In the frataxin of the diplomonad *Hexamita inflata*, the site considered here centres on a tryptophan carried on a β-strand, a broad aromatic surface with leucine, serine, proline and histidine close by. Frataxins are associated with iron–sulfur cluster assembly, and the sequence used may be one domain of the protein.

Target, frataxin: MNSHVCKCEPFTAIADKCLEEVTKYIDKKLPDAETKESHGVFAFKTDAGEFVLNRQVPEKQMWLSSPVSGPSHFDYVQNRFYEKNKKIGLSELLEKEIDQILKQ

The binder is a nanobody, numbered sequentially along the chain shown.

Starting nanobody: QVKLEESGGGLVQAGGSLRLSCAASGRTFDIIMMGWFRQTPGKERELVAAIFRDYDPPHYADSVKGRFTISRDNAKSTVYLQMNSLKPEDTAVYYCAAQTPDSDTYYWGPGTQVTVSS

Computed backbone of the complex, before any changes:
Amino acid sequence: MNSHVCKCEPFTAIADKCLEEVTKYIDKKLPDAETKESHGVFAFKTDAGEFVLNRQVPEKQMWLSSPVSGPSHFDYVQNRFYEKNKKIGLSELLEKEIDQILKQ
Amino acid sequence: QVKLEESGGGLVQAGGSLRLSCAASGRTFDIIMMGWFRQTPGKERELVAAIFRDYDPPHYADSVKGRFTISRDNAKSTVYLQMNSLKPEDTAVYYCAAQTPDSDTYYWGPGTQVTVSS
């Protein structure tokens, strides 16, 4: 049987994997941070304020509310989440901002 | 099984304020996000603001951050959009939206017109 009848992953699966990877990253970089997970949302608190990352299935986007850079809307392109207006990927943005917070 | 009803739209001068309300009925316990989108003729609906059942802060479009505030009254299953410092560019039909878990669509209200004159 040909297993390549459809190559598309559901956006929900892609987004939930993204939430899991960000959760693991934050648990490693900020092990003492207060975190919360529910219904496609991951939130964590820092000295700069609270970050909220959520999947938006109808938009096929990940939305980030950042106390450092404000709202971001990431499209899934070329196997990564990318914010076209800020010209930055989700992972890169989080790494940059967490590094900034840790240097304070 | 969620029904949304908006109110509060109208005509206002630039620099003025309006408050929109959206009342949800039906299976409101399942709602995990409520928000506002807006639409001008010939364009797709665009996000304005969203609030989550269990989390703070709300999410805003860049164009309205600092001017618009979304809030929720869980006792009434109602969401509000306080719109301050209104600009002619804010003129649009404003739609309330609600999201339930695992939904790949939103529930929508019928919309309310906001017109900002210069």

The tryptophan is target Trp63. Binder His59, in the second complementarity-determining loop (CDR2), packs against it and against target Leu64, Pro71 and His73. Beside this patch lie target Lys36, Val41, Glu50, Val52 and Arg55, a mixture of charge and small hydrophobic surface, and CDR3 reaches towards target His39 and Val57. Every structure, and every rise, fall or tie in affinity reported below, is a computed estimate and not a measurement. Each design is compared with the parent sequence, meaning the best design so far.

The first substitution is proline 57 to isoleucine, in CDR2, where the proline makes only slight contact with target Glu50, Val52 and Ser65. Versus the parent sequence, the isoleucine design is predicted to bind better, and Ile57 is carried forward. The new side chain packs against target Ser65 and Pro71, and binder Tyr55 gains contact with Glu50. The larger hydrophobic surface probably helps.

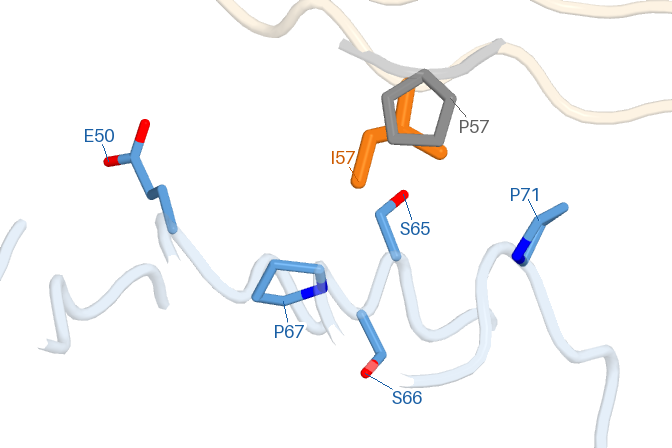
Proline 57 to isoleucine, with the old side chain in gray, the new one in orange and target Glu50, Ser65, Ser66, Pro67 and Pro71 in blue. Here and below, any dashes link polar atoms that lie close in one sampled model; the text goes by what most predictions agree on, which may be fewer bonds.

The next design changes histidine 59 to asparagine. His59 packs on target Trp63, Pro71 and His73 and hydrogen-bonds to Ser65 and His73. For this substitution the predicted outcome is a loss of affinity, and the parent sequence stands. Asn59 still touches Trp63 and bonds to His73, but its contacts with Pro71 and Ser65 are gone. A likely reason is that a small, non-aromatic amide covers less of this surface than an imidazole ring.

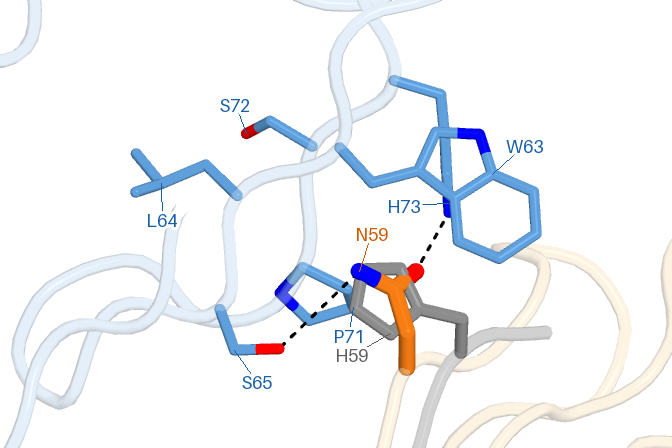
Histidine 59 to asparagine, with target Trp63, Leu64, Ser65, Pro71, Ser72 and His73.

Two substitutions in CDR3 come together: proline 101 to isoleucine and aspartate 102 to tyrosine. Pro101 packs on target His39, which Asp102 only grazes. Seemingly, the double variant's modelled affinity for the target, compared with that of the parent sequence, is higher, and both changes are carried forward. Neither new side chain gains much contact of its own. Instead, the neighbouring binder Asp104 forms a salt bridge with target Arg55, which may account for the gain. The separate contributions cannot be told apart.

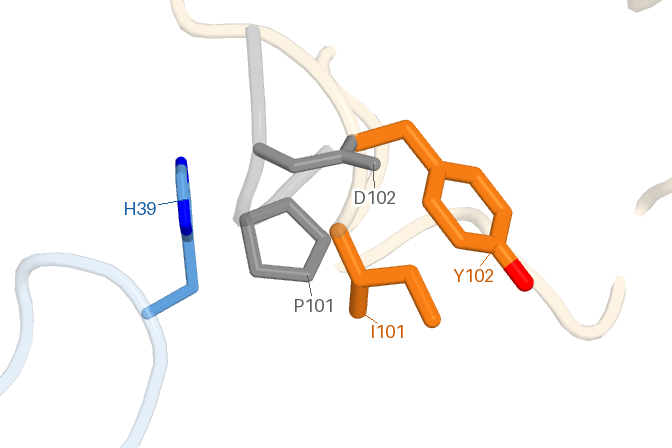
Proline 101 to isoleucine and aspartate 102 to tyrosine, with target His39.

Position 57 is then revisited, with isoleucine 57 to alanine. Ile57 packs on target Ser65 and Pro71. Versus the parent sequence, the alanine design is expected to bind better, and Ala57 replaces Ile57 from here on. The small methyl group rests on target Val52, while binder His59 gains packing on Leu64 and Ser65, though it loses its hydrogen bond to Ser65. Less bulk at position 57 may leave the histidine more room.

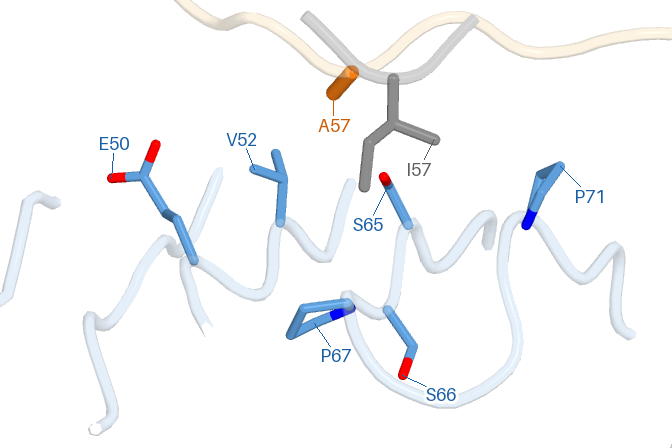
Isoleucine 57 to alanine, with target Glu50, Val52, Ser65, Ser66, Pro67 and Pro71.

Another pair follows: isoleucine 32 to lysine in CDR1 and threonine 105 to aspartate in CDR3. Ile32 lightly touches target His39, and Thr105 lightly touches target Pro58. For this pair the predicted outcome is a gain of affinity, and both substitutions are carried forward. The Lys32 side chain hydrogen-bonds to the backbone of His39, whereas Asp105 makes no more contact than the threonine did. The new polar bond is a plausible source of the gain, but the aspartate's share remains unknown.

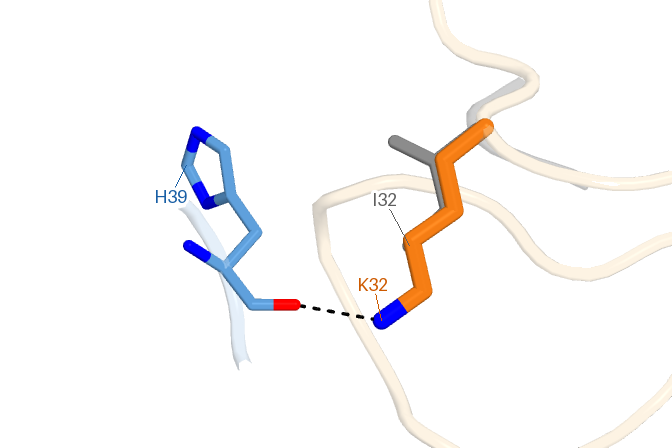
Isoleucine 32 to lysine, with target His39.

The following design replaces tyrosine 55 with serine. Tyr55, in CDR2, packs on target Lys36, Val41, Ala43, Glu50 and Val52. Seemingly, the serine variant's predicted affinity, compared with that of the parent sequence, is much lower, and Tyr55 stays. The model gives no placement of this variant reliable enough to read contacts from. Serine is too small to cover a surface that the tyrosine ring spans, which probably explains much of the loss.

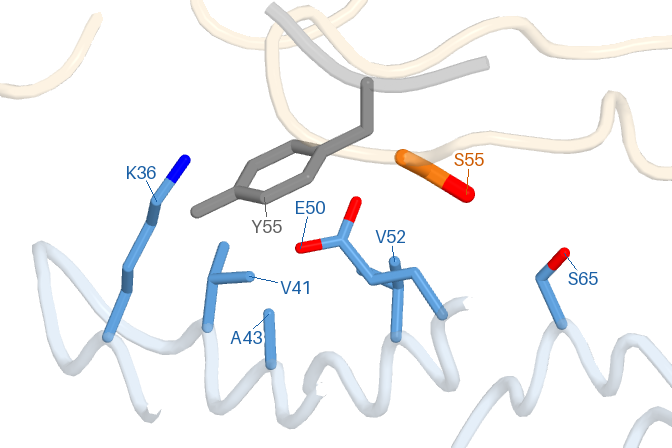
Tyrosine 55 to serine, laid onto the parent's pose, with target Lys36, Val41, Ala43, Glu50, Val52 and Ser65.

At position 57 the next substitution is alanine 57 to valine. Ala57 packs on target Val52. Versus the parent sequence, the valine design is predicted to bind far worse, and Ala57 stays. Val57 contacts Ser65 instead of Val52, and His59 even regains a hydrogen bond to Ser65. The added bulk is presumably unwelcome, although the contacts alone do not explain so large a fall.

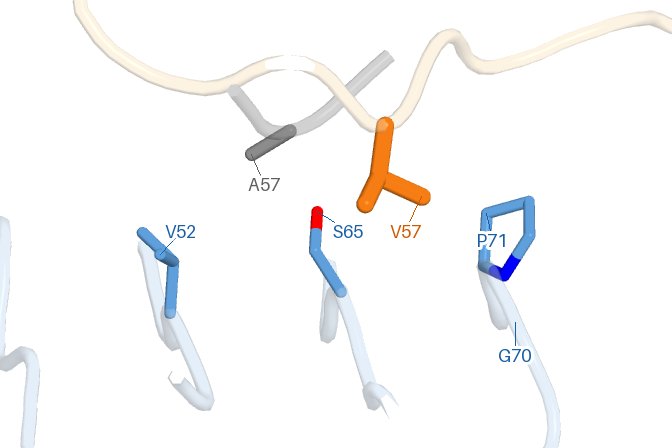
Alanine 57 to valine, with target Val52, Ser65, Gly70 and Pro71.

Phenylalanine 52 to valine comes next. Phe52, also in CDR2, packs on target Val41, Val52 and Asn54. For this substitution the modelled outcome is a loss of affinity, so Phe52 remains. Val52 of the binder only brushes target Val41 and Asn54, and binder Met33 loses its packing on Trp63. The shorter, non-aromatic side chain probably buries less hydrophobic surface.

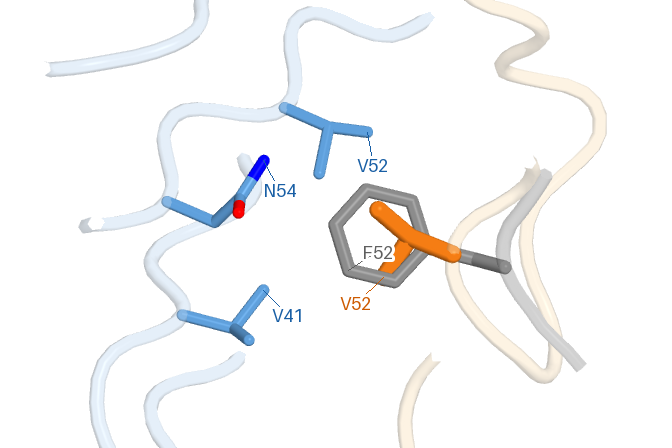
Phenylalanine 52 to valine, with target Val41, Val52 and Asn54.

One design combines arginine 53 to valine with alanine 57 to valine. Arg53 has no steady contact with the target, while Ala57 packs on target Val52. Seemingly, the double variant's computed affinity, compared with that of the parent sequence, is much lower, and neither change is kept. Val53 also finds no steady contact, and Val57 again moves to Ser65. Since valine 57 alone is predicted to do comparable harm, its bulk is the likelier cause, and the effect of valine 53 stays unresolved.

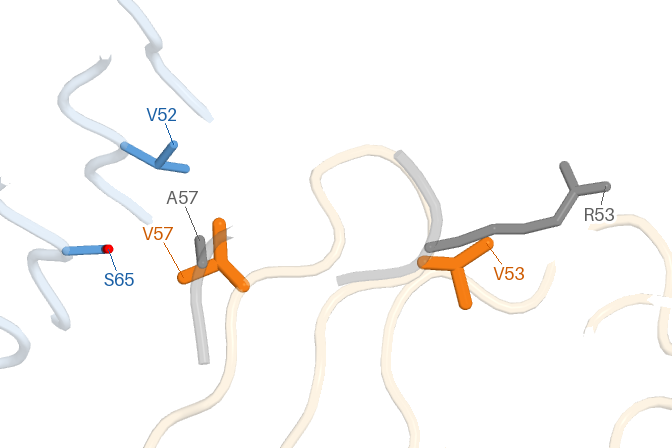
Arginine 53 to valine and alanine 57 to valine, with target Val52 and Ser65.

Histidine 59 to tyrosine tests a larger ring at the tryptophan. In the parent, His59 packs on target Trp63, Leu64, Ser65, Pro71 and His73 and hydrogen-bonds to His73. Versus the parent sequence, the tyrosine design is expected to bind far worse, and His59 stays. Tyr59 retains Trp63, Pro71 and His73, including the hydrogen bond, but loses Leu64 and Ser65. The greater size may fit poorly here, yet the surviving contacts do not account for the scale of the loss.

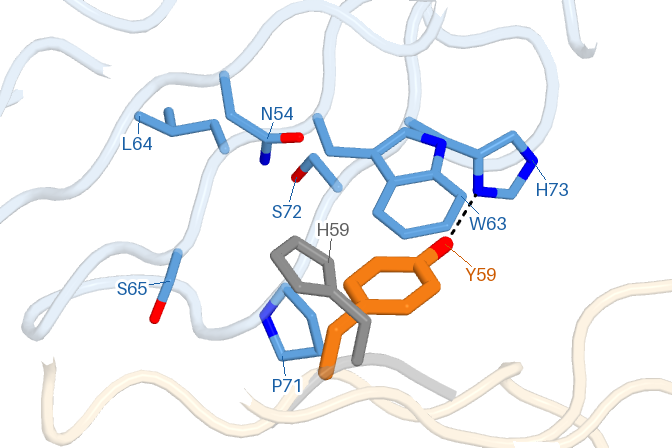
Histidine 59 to tyrosine, with target Asn54, Trp63, Leu64, Ser65, Pro71, Ser72 and His73.

In CDR3, aspartate 104 is changed to serine. Asp104 forms a salt bridge with target Arg55 and packs on Arg55 and Val57. For this substitution the predicted outcome is a large loss of affinity, and Asp104 stays. No dependable pose emerges for the variant. Serine carries no charge to pair with the arginine, which is the probable reason.

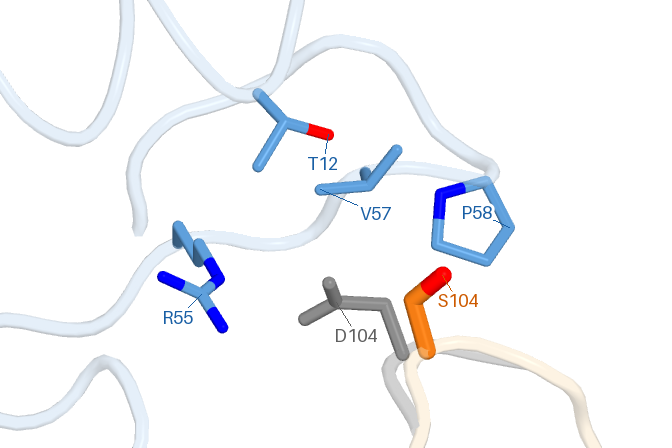
Aspartate 104 to serine, laid onto the parent's pose, with target Thr12, Arg55, Val57 and Pro58.

Methionine 33 to leucine, in CDR1, is paired with aspartate 54 to glutamate, in CDR2. Met33 packs on target Gln56 and Trp63, and Asp54 has no steady contact. Seemingly, the double variant's predicted affinity is about the same as that of the parent sequence, which is left unchanged. Leu33 touches Gln56 and Trp63 only lightly, and Glu54 reaches nothing steadily. Both substitutions preserve the general character of the side chain, hydrophobic in one case and acidic in the other, which may be why little changes.

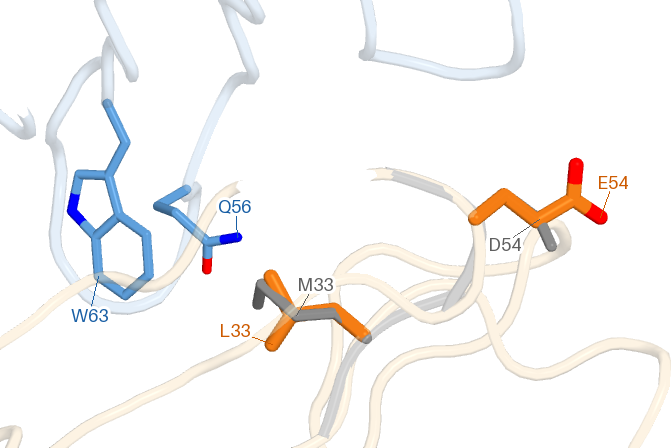
Methionine 33 to leucine and aspartate 54 to glutamate, with target Gln56 and Trp63.

The same CDR1 position is then altered from methionine 33 to tryptophan. Versus the parent sequence, this design is modelled to bind far worse, and Met33 stays. Its pose is too uncertain to interpret. The large, rigid indole is probably too bulky for the space that methionine fills against target Gln56 and Trp63.

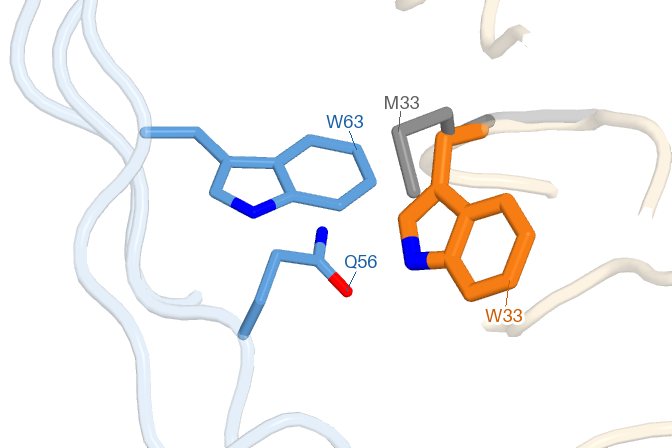
Methionine 33 to tryptophan, laid onto the parent's pose, with target Gln56 and Trp63.

Isoleucine 101 to aspartate returns to CDR3. Ile101 packs on target His39 and hydrogen-bonds to it through its own backbone. For this substitution the predicted outcome is a large loss of affinity, and Ile101 stays. Asp101 hardly meets His39, the backbone bond is gone, and Tyr55 loses contact with Val41 and Ala43. Replacing a hydrophobic side chain with a charged one probably disfavours the packing.

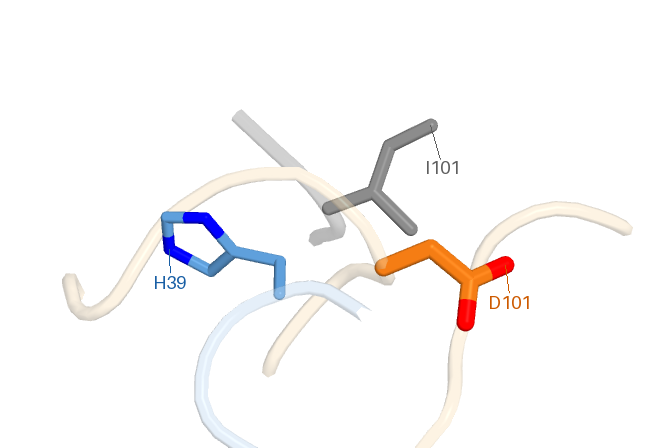
Isoleucine 101 to aspartate, with target His39.

Two acidic residues of CDR2 change together: aspartate 54 to glutamate and aspartate 56 to serine. Neither aspartate has a steady contact with the target. Seemingly, the double variant's computed affinity, compared with that of the parent sequence, is much lower, and both aspartates stay. Ser56 grazes target Glu50, while Met33 loses Trp63 and Ala57 loses Val52. These losses suggest a disturbed loop, but this design does not show which substitution is responsible.

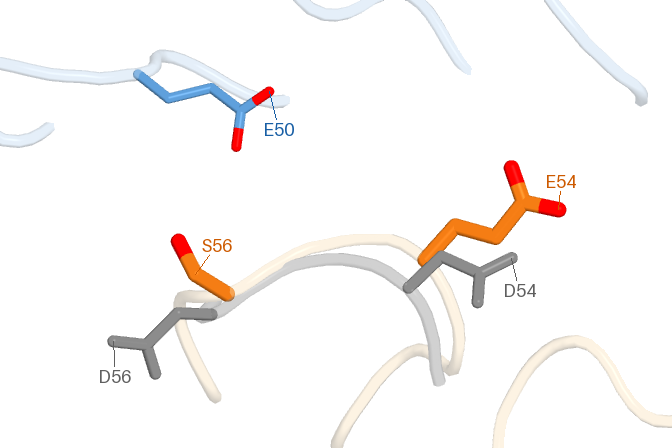
Aspartate 54 to glutamate and aspartate 56 to serine, with target Glu50.

Aspartate 54 to glutamate also appears alongside alanine 57 to valine. As before, Asp54 lacks steady contact and Ala57 packs on target Val52. Versus the parent sequence, the pair is predicted to bind far worse, and neither change is kept. Glu54 does form a salt bridge with target Lys36, but Val57 again shifts to Ser65, and His59 loses packing on Leu64 and Ser65. The new charge pair evidently does not offset the predicted penalty seen with valine 57 alone.

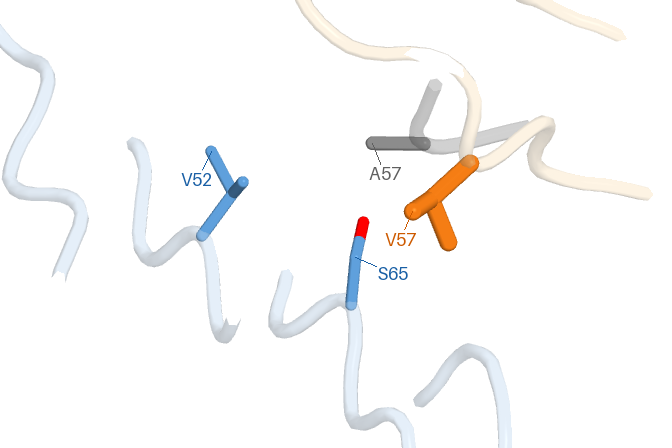
Alanine 57 to valine, from the design that also carries aspartate 54 to glutamate, with target Val52 and Ser65.

Aspartate 104 to valine removes the same salt bridge to target Arg55, this time with a hydrophobic side chain. For this substitution the expected outcome is a large loss of affinity, and Asp104 stays. Once more no trustworthy pose results. Like serine, valine cannot supply the negative charge.

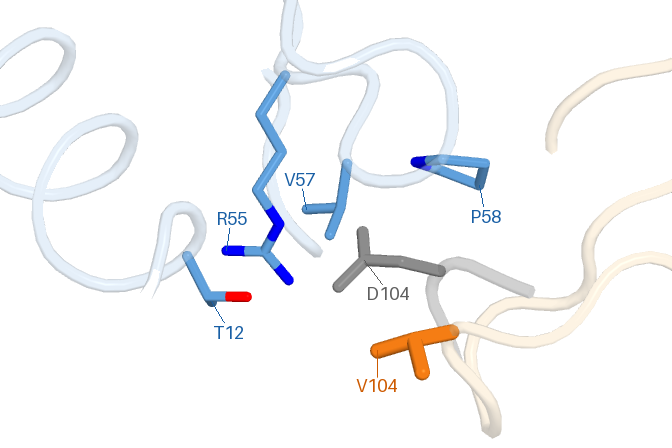
Aspartate 104 to valine, laid onto the parent's pose, with target Thr12, Arg55, Val57 and Pro58.

At the edge of CDR2, proline 58 is changed to alanine. Pro58 makes slight contact with target Pro71. Seemingly, the alanine variant's predicted affinity is about the same as that of the parent sequence, and Pro58 is retained. Ala58 touches Ser65 and Pro71 just as lightly, although Tyr55 loses Glu50. A side chain with so little contact probably has little to lose.

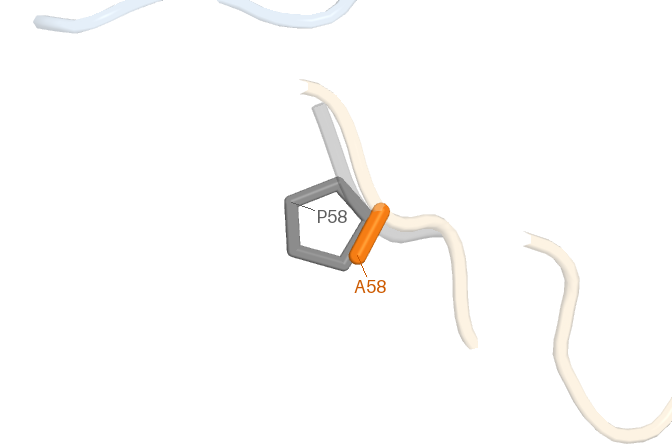
Proline 58 to alanine, with no target residue close enough to be drawn.

Aspartate 56 to serine is also tried by itself. Versus the parent sequence, this design is predicted to bind far worse, and Asp56 stays. Neither the aspartate nor the serine has a steady contact with the target, but Met33 loses Trp63, Tyr55 loses Glu50 and Ala57 loses Val52. The lost charge may matter within the loop itself, though the contacts do not establish this.

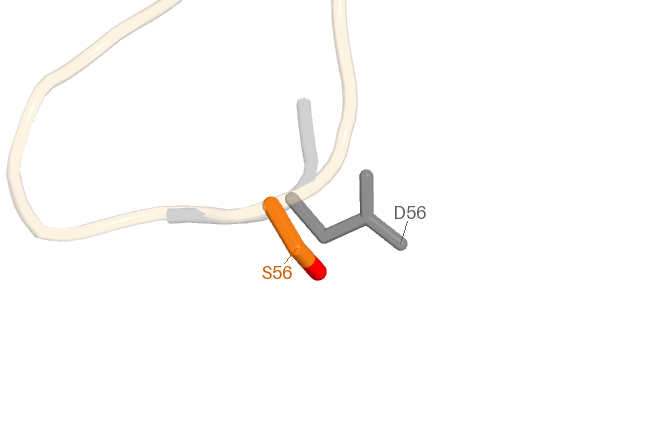
Aspartate 56 to serine, with no target residue close enough to be drawn.

The best design overall therefore carries Lys32, Ala57, Ile101, Tyr102 and Asp105, and is predicted to bind far better than the starting nanobody.

Best design: QVKLEESGGGLVQAGGSLRLSCAASGRTFDIKMMGWFRQTPGKERELVAAIFRDYDAPHYADSVKGRFTISRDNAKSTVYLQMNSLKPEDTAVYYCAAQTIYSDDYYWGPGTQVTVSS

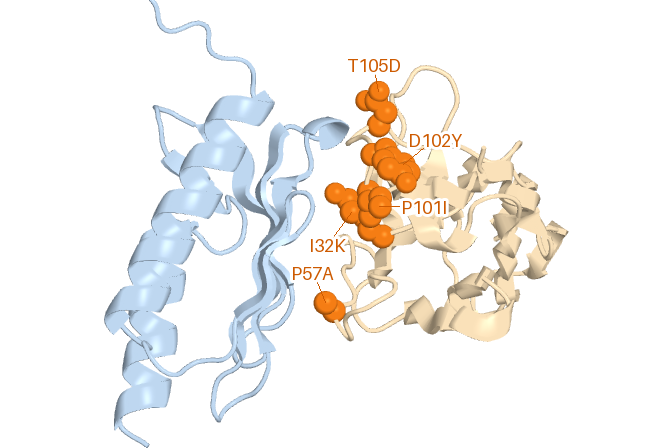
The whole complex, with the target in pale blue, the binder in pale orange and the side chains that differ from the start as orange spheres.

Taken together, the predictions favor a binder that meets target Trp63 with a histidine at position 59, since both the smaller asparagine and the larger tyrosine are expected to weaken binding. Beside it, position 57 should be small: alanine ranks above isoleucine, which ranks above proline, and valine fares badly in every design that contains it. Aromatic side chains are favored at positions 55 and 52, where tyrosine and phenylalanine cover the strand surface around target Val41 and Val52, and shortening either one is costly. At position 33 a flexible, medium-sized hydrophobic residue suits the site. Leucine appears tolerable, though it is seen only together with glutamate 54, and tryptophan should be avoided.

In CDR3, target Arg55 calls for an acidic partner at position 104, as neither serine nor valine substitutes for aspartate. Near target His39, isoleucine is preferred to aspartate at position 101, while its advantage over proline is known only in combination with tyrosine 102. Lysine 32 offers a polar bond to the same histidine, but its benefit is not separated from that of aspartate 105. Position 58 tolerates alanine. Aspartate 56 is best left alone despite having no steady contact with the target, a reminder that a residue can matter to the prediction without touching its partner.